Designing a minibinder against a Pleurocapsales response regulator

A protein surface that mixes oily and charged side chains poses a double problem: a binder must shield the first from water without stranding the second, all while keeping its own fold. Here the surface belongs to a two-component system response regulator from Pleurocapsales, possibly a single domain of it, and the binder is a helical protein of 64 residues.

Target sequence: MSDKNILVIEDDEGIQAVTKFSLEMEDDWKVTSALCGKEGLIKAKSLHPDVILLDLVMPDINGIDILKELQSNQPTKKIPIILFTAKAVTINIPELQDNNVIGIITKPFDCLTLSAKIVNILKNS

Starting binder: QEEDYEAYKELAERIADVVREEGDPRFVEFLFRALEKYRKRGLSPEEIAEKLDIIIKYYRAARQ

The predicted pose of the binder on its target:
Amino acid sequence: MSDKNILVIEDDEGIQAVTKFSLEMEDDWKVTSALCGKEGLIKAKSLHPDVILLDLVMPDINGIDILKELQSNQPTKKIPIILFTAKAVTINIPELQDNNVIGIITKPFDCLTLSAKIVNILKNS
Amino acid sequence: QEEDYEAYKELAERIADVVREEGDPRFVEFLFRALEKYRKRGLSPEEIAEKLDIIIKYYRAARQ
């Protein structure tokens, strides 16, 4: 069981809290929160997380622009990204077809199974 | 120390109320494990209570 460093880019503090609790039930997982896209980009570069959970719908910055930035920077371009977003996800966006977007988790999510979903996505990528 | 015991007892009672309302023993187990984990990490009972309330609210919303 290897340690996992997970960066969650999500502006809703309640969702951040629930996500952190759910994932940190795994003893060797560490969750870092970013409440906006700019914070998320900074943290992705400095923390080198094993996976990023990225909400595409945030009020300050278009999540697609964040995805583009992560995919265009050498330190972050290979970090696996799991989209962490509302049910009506648009799959026709070219950035969503990139190799480092490895899955989608829709909100609302089951807090009892979130970590298992992430493990499954990581295994199948 | 005695104050901490009473605060954690109140947290356990909040979780027991969830059992009576929701009837989901897996979620109740999840809440107790969350309480134990955050207590070991040094969160105050007050901080834990706030986080548990958020989790319960989100859980109820997700089941709708």
């Amino acid at each position: 069981m290897s340690d996992k460093n997970i960066l969650v880019i999500e502006d809703d503090e309640g969702i951040q809290a629930v996500t952190k609790f759910s994932l940190e039930m795994e003893d060797d997982w560490k969750v870092t929160s970013a409440l906006c896209g700019k914070e998320g980009l900074i943290k992705a570069k400095s923390l080198h997380p094993d996976v990023i959970l990225l909400d595409l719908v945030m009020p300050d910055i278009n999540g697609i622009d964040i995805l583009k930035e992560l995919q265009s920077n050498q330190p972050t371009k290979k970090i696996p990204i799991i989209l962490f977003t509302a049910k009506a996800v648009t799959i026709n966006i070219p950035e969503l077809q990139d190799n480092n977007v490895i899955g989608i988790i829709t909100k609302p999510f089951d807090c009892l199974t979130l970590s298992a979903k992430i493990v499954n996505i990581l295994k199948n990528s | 120390q005695e104050e901490d015991y009473e605060a954690y007892k109140e947290l356990a009672e909040r979780i027991a109320d969830v059992v009576r309302e929701e009837g989901d023993p897996r979620f109740v187990e999840f809440l107790f494990r969350a309480l134990e984990k955050y207590r070991k990490r040094g969160l105050s009972p007050e901080e834990i209570a706030e986080k548990l309330d958020i989790i319960i609210k989100y859980y109820r919303a997700a089941r709708q």

Every structure and binding effect described here is computed, not measured. Each design mutates the parent sequence, meaning the best binder so far. The starting binder has no reliably predicted position on the target.

1. Imagine a design that differs from the parent sequence only by Arg26 to Glu and Phe30 to Leu. How would its predicted affinity compare? Result: Lower. These mutations reverse a charge and remove an aromatic ring in the binder's second helix. Neither sequence docks convincingly, so contacts cannot explain the decline. The parent stays.

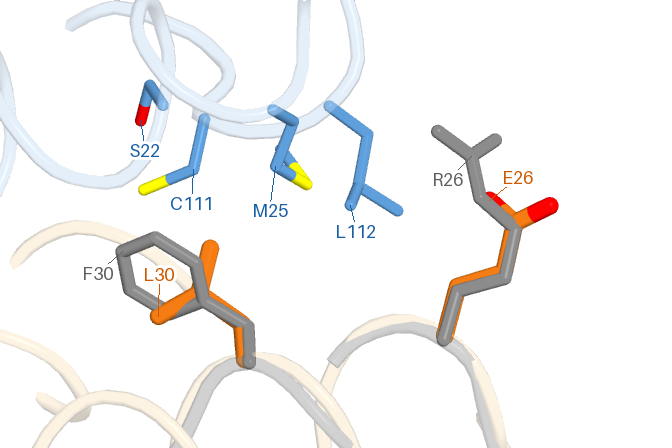
Arg26 to Glu and Phe30 to Leu, with the parent laid onto the variant's pose near target Ser22, Met25, Cys111 and Leu112; old side chains are gray, new ones orange and target residues blue. In every panel, a dashed line is a polar contact in that particular model; the description keeps to bonds found in a majority of the models.

2. Is Ile55 to Gln with Ala62 to Gly a gain, a loss or neutral for predicted binding? Result: A loss. Again there is no dependable pose. The third helix acquires a polar side chain and a flexible glycine, either of which might unsettle it, and both are discarded.

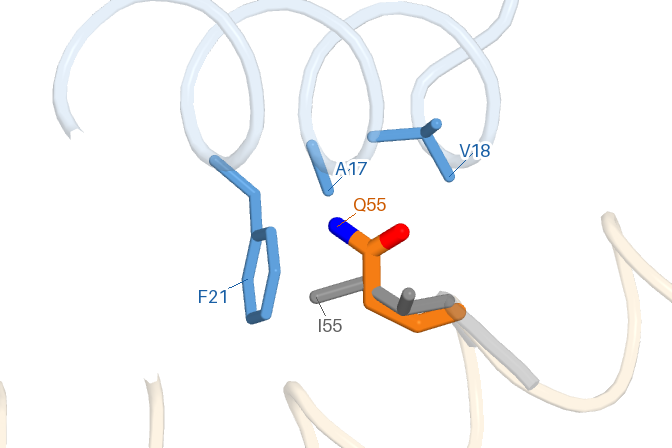
Ile55 to Gln, beside target Ala17, Val18 and Phe21.

3. A colleague expects Arg41 to Ala to weaken predicted binding. Does it? Result: No, binding is comparable. Removing this charge from the second helix leaves the placement uncertain, so little is learned about its role in a docked complex. Arg41 stays.

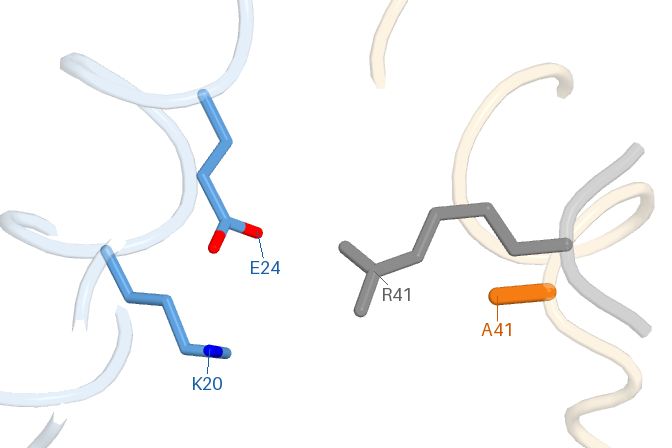
Arg41 to Ala, beside target Lys20 and Glu24.

4. How does a design with Glu6 to Arg, Tyr38 to Leu, Glu47 to Arg and Lys51 to Ile stack up against the parent? Result: Ahead of it in predicted binding. A definite pose emerges. In the third helix, Ile51 rests against target Ala17, while Arg47 grazes target Glu13 and Gly14; Arg6 and Leu38 make no consistent contact. Swapping lysine for isoleucine may suit a nonpolar patch, but no mutation can be credited alone. All four carry forward.

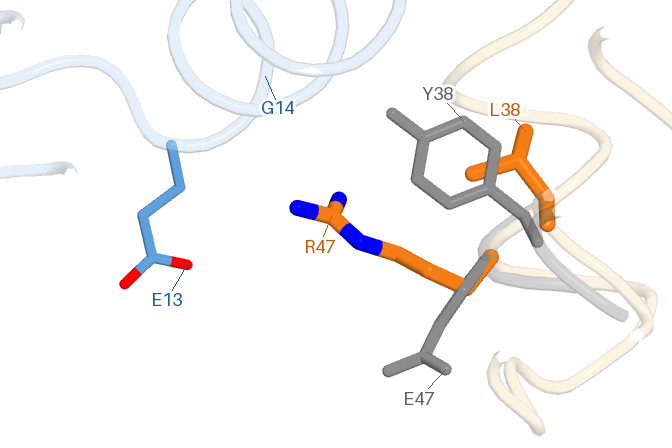
Tyr38 to Leu and Glu47 to Arg, with the two designs superimposed near target Glu13 and Gly14.

5. In the model, does Ile54 to Pro with Ala61 to Gly tighten or loosen the complex? Result: It loosens it. In the parent, Ile54 lies against target Gly14 and Val18, and Ala61 against target Pro108; the variant has no reliable pose. Proline and glycine both disfavor helices, so the third helix may be compromised. The parent stays.

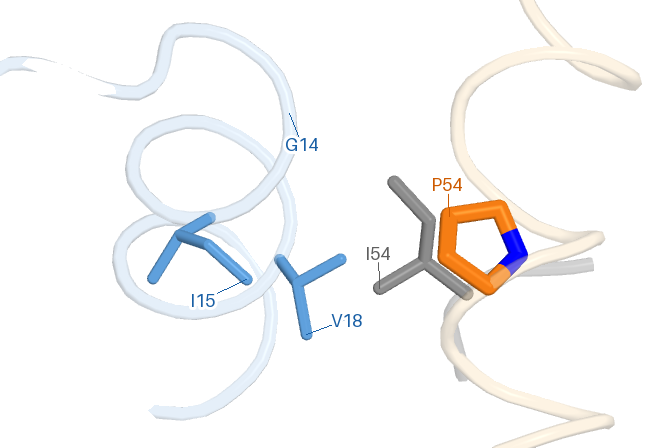
Ile54 to Pro, with the variant laid onto the parent's pose near target Gly14, Ile15 and Val18.

6. Where does a design with Phe27 to Pro, Arg33 to Glu, Lys37 to Tyr and Ile51 to Val land relative to the parent? Result: Below it in predicted binding. The pose becomes uncertain. Previously Phe27 brushed target Leu112, Arg33 lay against target Met25, and Ile51 against target Ala17. Lys37 met target Phe21 and hydrogen-bonded to the backbone of target Glu24. A helical proline and a new negative charge near an acidic edge are plausible causes, but are not separated. None is kept.

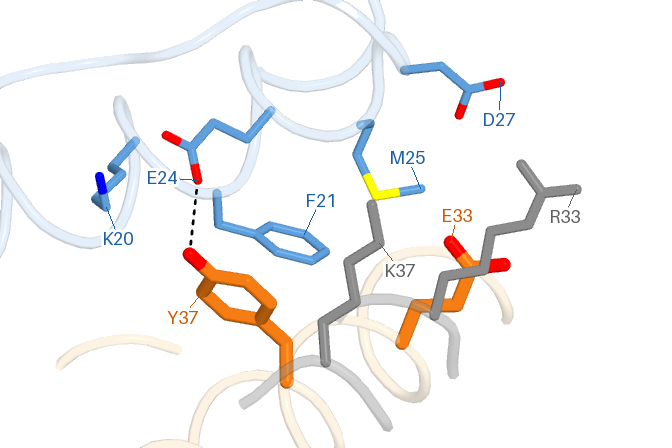
Lys37 to Tyr and Arg33 to Glu, beside target Lys20, Phe21, Glu24, Met25 and Asp27.

7. Suppose only Phe30 to Val and Ala34 to Val are introduced. How would predicted affinity compare? Result: It is lower. The parent's Phe30 spans target Phe21, Ser22, Met25, Cys111 and Leu112, while Ala34 meets target Phe21. The variant no longer docks convincingly. Valine may be too short at position 30, too bulky at 34, or both. The parent stays.

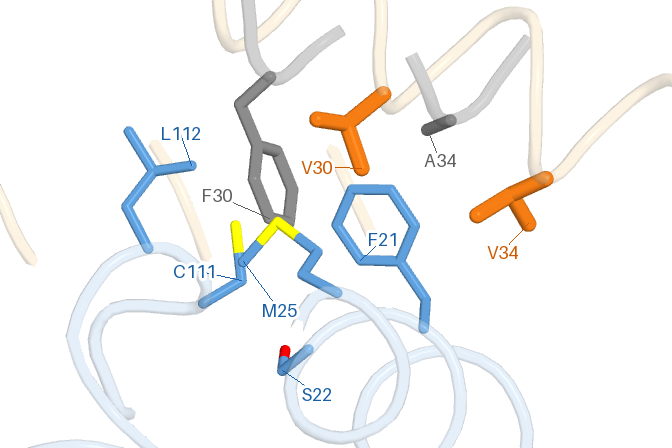
Phe30 to Val and Ala34 to Val, beside target Phe21, Ser22, Met25, Cys111 and Leu112.

8. Is Ala34 to Gly a predicted gain, a loss or neutral? Result: A gain. Alanine pressed on target Phe21, whereas glycine only skims that ring and target Met25. Binder Leu52 and Ile55 now reach the ring, and Lys37 leaves it to form a salt bridge with target Asp27. Ile51 loses target Ala17, and Ile54 loses target Val18. Removing a methyl group seems to let the helices settle better around the ring. Gly34 is kept.

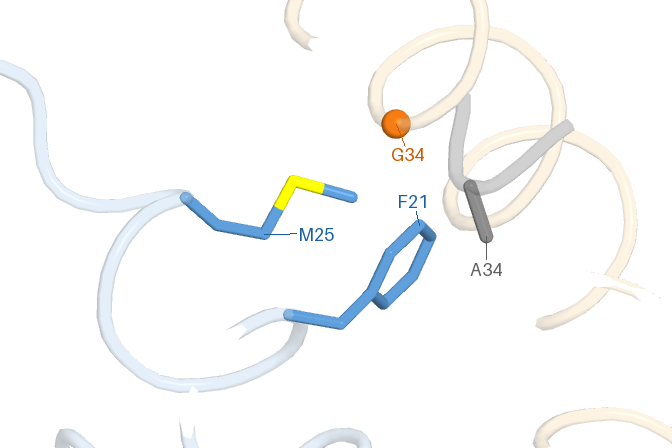
Ala34 to Gly, beside target Phe21 and Met25.

9. A colleague thinks Gly23 to Arg lowers predicted affinity. Is that so? Result: No, it is predicted to bind more strongly. This binder loop position makes no lasting target contact with either residue. Nearby, Phe27 settles onto target Leu112, while Leu52 loses target Phe21. The effect may be indirect, and the contacts do not establish its cause. Arg23 carries forward.

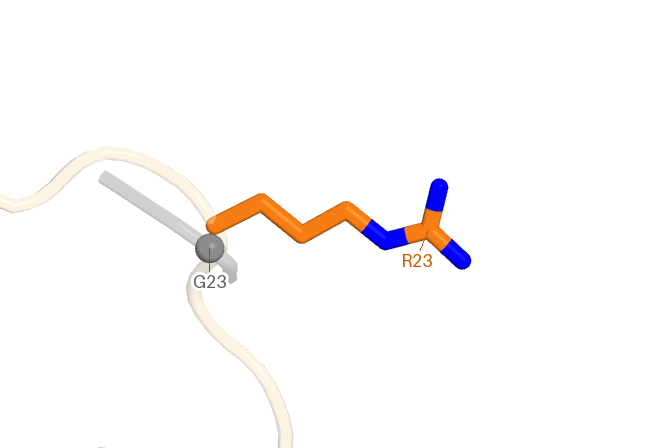
Gly23 to Arg, with no target residue close enough to draw.

10. How does a design with Phe30 to Tyr, Leu31 to Phe, Arg41 to Leu and Ile55 to Glu stack up? Result: Far behind the parent in predicted binding. No reliable pose remains. Phe30 had filled its largely nonpolar site, Leu31 grazed target Phe21, Arg41 formed a salt bridge with target Glu24, and Ile55 met target Val18 and Phe21. Burying a hydroxyl or charge, crowding the target's ring and losing an ion pair could each contribute. All four are dropped.

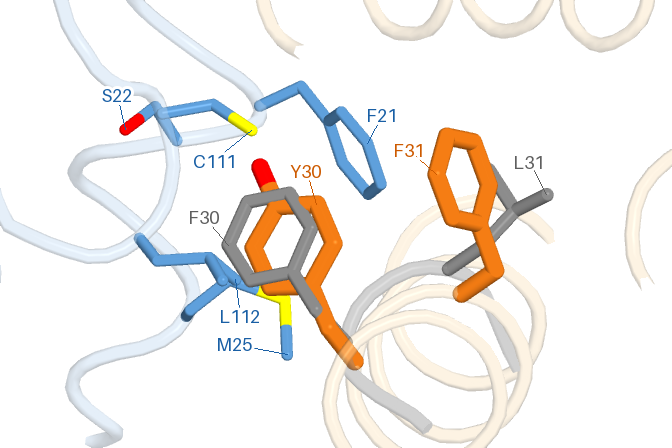
Phe30 to Tyr and Leu31 to Phe, beside target Phe21, Ser22, Met25, Cys111 and Leu112.

11. Does Gly34 to Phe tighten or loosen the modelled complex? Result: It loosens it. Where glycine hardly touched the target, phenylalanine packs against target Val18 and Phe21, and the binder shifts. Ile54 trades target Ala17 for Val18, and Ala61 and Ala62 reach target Pro108 and Asp110, respectively. However, Arg26 leaves target Leu112 and Lys37 loses its salt bridge. Together with the alanine and valine designs, this suggests that position 34 needs to leave room. Glycine stays.

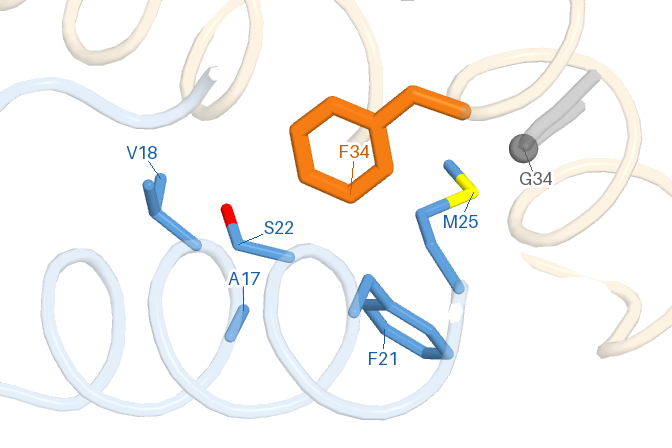
Gly34 to Phe, beside target Ala17, Val18, Phe21, Ser22 and Met25.

12. Where does Arg33 to Lys with Lys37 to Phe land? Result: Far below the parent in predicted binding. Lys33 packs against target Met25, which arginine only brushed. Phe37 meets target Phe21 and Glu24, giving up lysine's contact with target Met25 and salt bridge to target Asp27. The binder shifts, gaining some third-helix contacts but pulling Leu38 off target Phe21 and Tyr58 off target Val18. The lost charge is a likely contributor, though not isolated here. The parent stays.

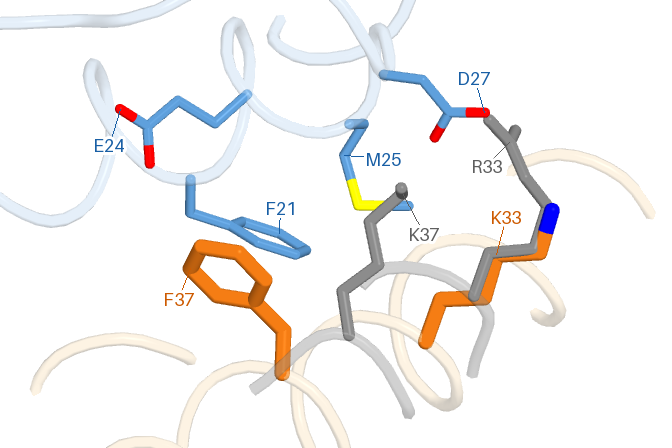
Lys37 to Phe and Arg33 to Lys, beside target Phe21, Glu24, Met25 and Asp27.

13. Imagine a design differing only by Glu36 to Arg and Ile55 to Val. How would its predicted affinity compare? Result: Higher. Position 36 has no regular target contact before or after, and the smaller Val55 preserves isoleucine's packing against target Val18 and Phe21. Binder Leu52 returns to target Phe21, and Arg33 hydrogen-bonds to the backbone of target Met25. A closer fit or a more favorable overall charge could be responsible. Both mutations carry forward.

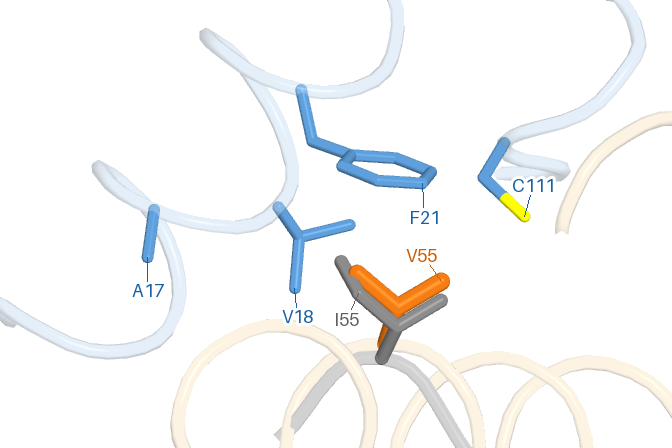
Ile55 to Val, beside target Ala17, Val18, Phe21 and Cys111.

14. Is Lys37 to Glu a gain, a loss or neutral in the prediction? Result: A loss. Lysine lay along target Met25 and paired with target Asp27; glutamate instead puts two negative charges close together. Arg41 gains packing against target Glu24, but Arg33 loses its backbone hydrogen bond and Phe27 loses target Cys111. This single mutation suggests that a positive charge matters here, consistent with the tyrosine and phenylalanine designs. Lys37 stays.

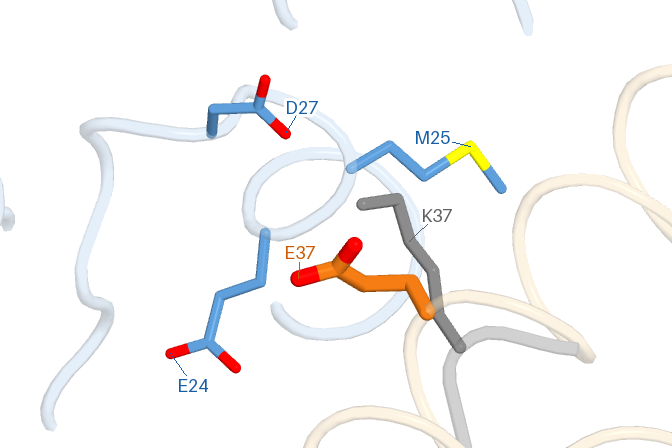
Lys37 to Glu, beside target Glu24, Met25 and Asp27.

15. A colleague suspects that Val28 to Gly with Ala61 to Leu reduces predicted affinity. Does it? Result: No, predicted affinity rises. Position 28 stays out of steady contact, while Leu61 reaches target Pro108, which alanine no longer touched consistently. Leu31 also packs against target Phe21, although Phe27 loses target Cys111. The longer nonpolar side chain plausibly helps, but its effect cannot be separated from the glycine's. Both are kept.

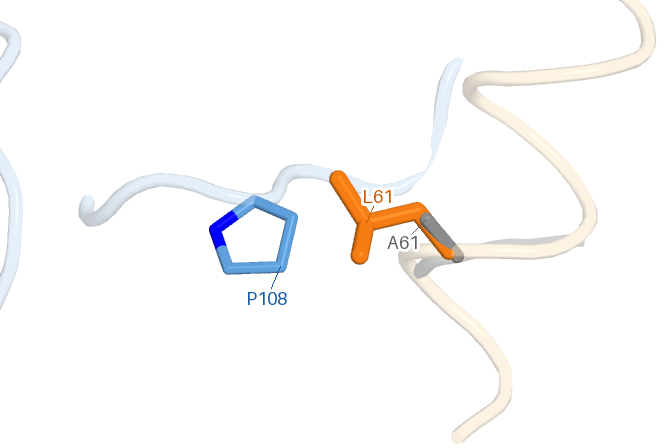
Ala61 to Leu, beside target Pro108.

16. How does Asp53 to Asn stack up against the parent? Result: Roughly level in predicted binding. Neither side chain at this third-helix position holds a target contact, which may be why removing the charge matters little. Asp53 stays.

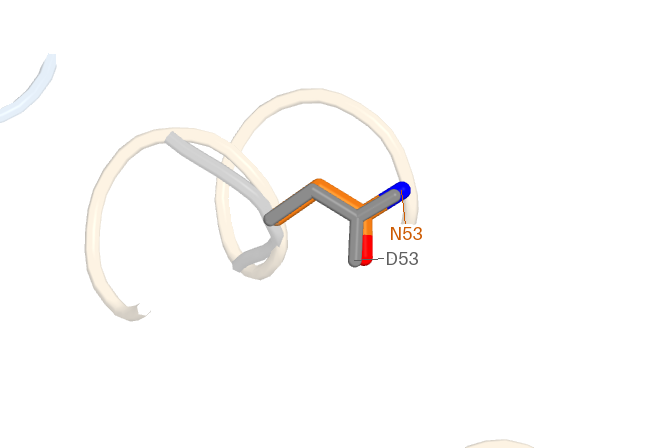
Asp53 to Asn, with no target residue close enough to draw.

The best binder overall is design 15, which combines the mutations from designs 4, 8, 9, 13 and 15. It is predicted to bind far better than the starting sequence, with a confidently modelled interface.

Final binder: QEEDYRAYKELAERIADVVREERDPRFGEFLFRGLRKLRKRGLSPERIAEILDIVIKYYRLARQ

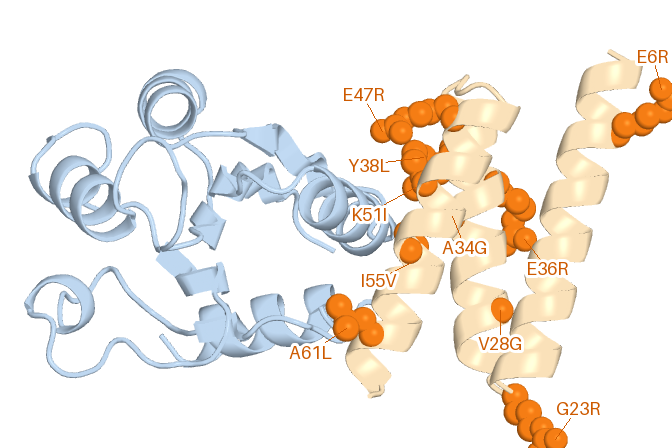
The final complex, with the target pale blue, the binder pale orange and side chains that differ from the start shown as orange spheres.

What does this target want from a binder? The predictions favor a nonpolar cradle around target Phe21, formed by binder Phe30, Leu31, Leu38, Ile51, Leu52 and Val55, with Gly34 leaving space. The aromatic Phe30 also reaches target Ser22, Met25, Cys111 and Leu112, with binder Phe27 sharing the last. Along the third helix, Ile54 covers target Gly14 and Ala17, and Val55 meets target Val18. Binder Tyr58 packs against target Val18, Pro108 and Phe109 and hydrogen-bonds to the last one's backbone, while Tyr59 and Leu61 meet target Cys111 and Pro108, respectively. Many of these positions were never tested alone.

At the acidic edge, the predictions favor long, positive side chains: Lys37 pairs with target Asp27, Arg41 pairs with target Glu24 despite the nearby target Lys20, and Arg33 hydrogen-bonds to the backbone of target Met25. They most clearly disfavor bulk at binder position 34 and a negative charge at 37. Designs with several mutations also caution against aromatic residues at 37, replacing Phe30, polar residues at 55 and proline in the contacting helices.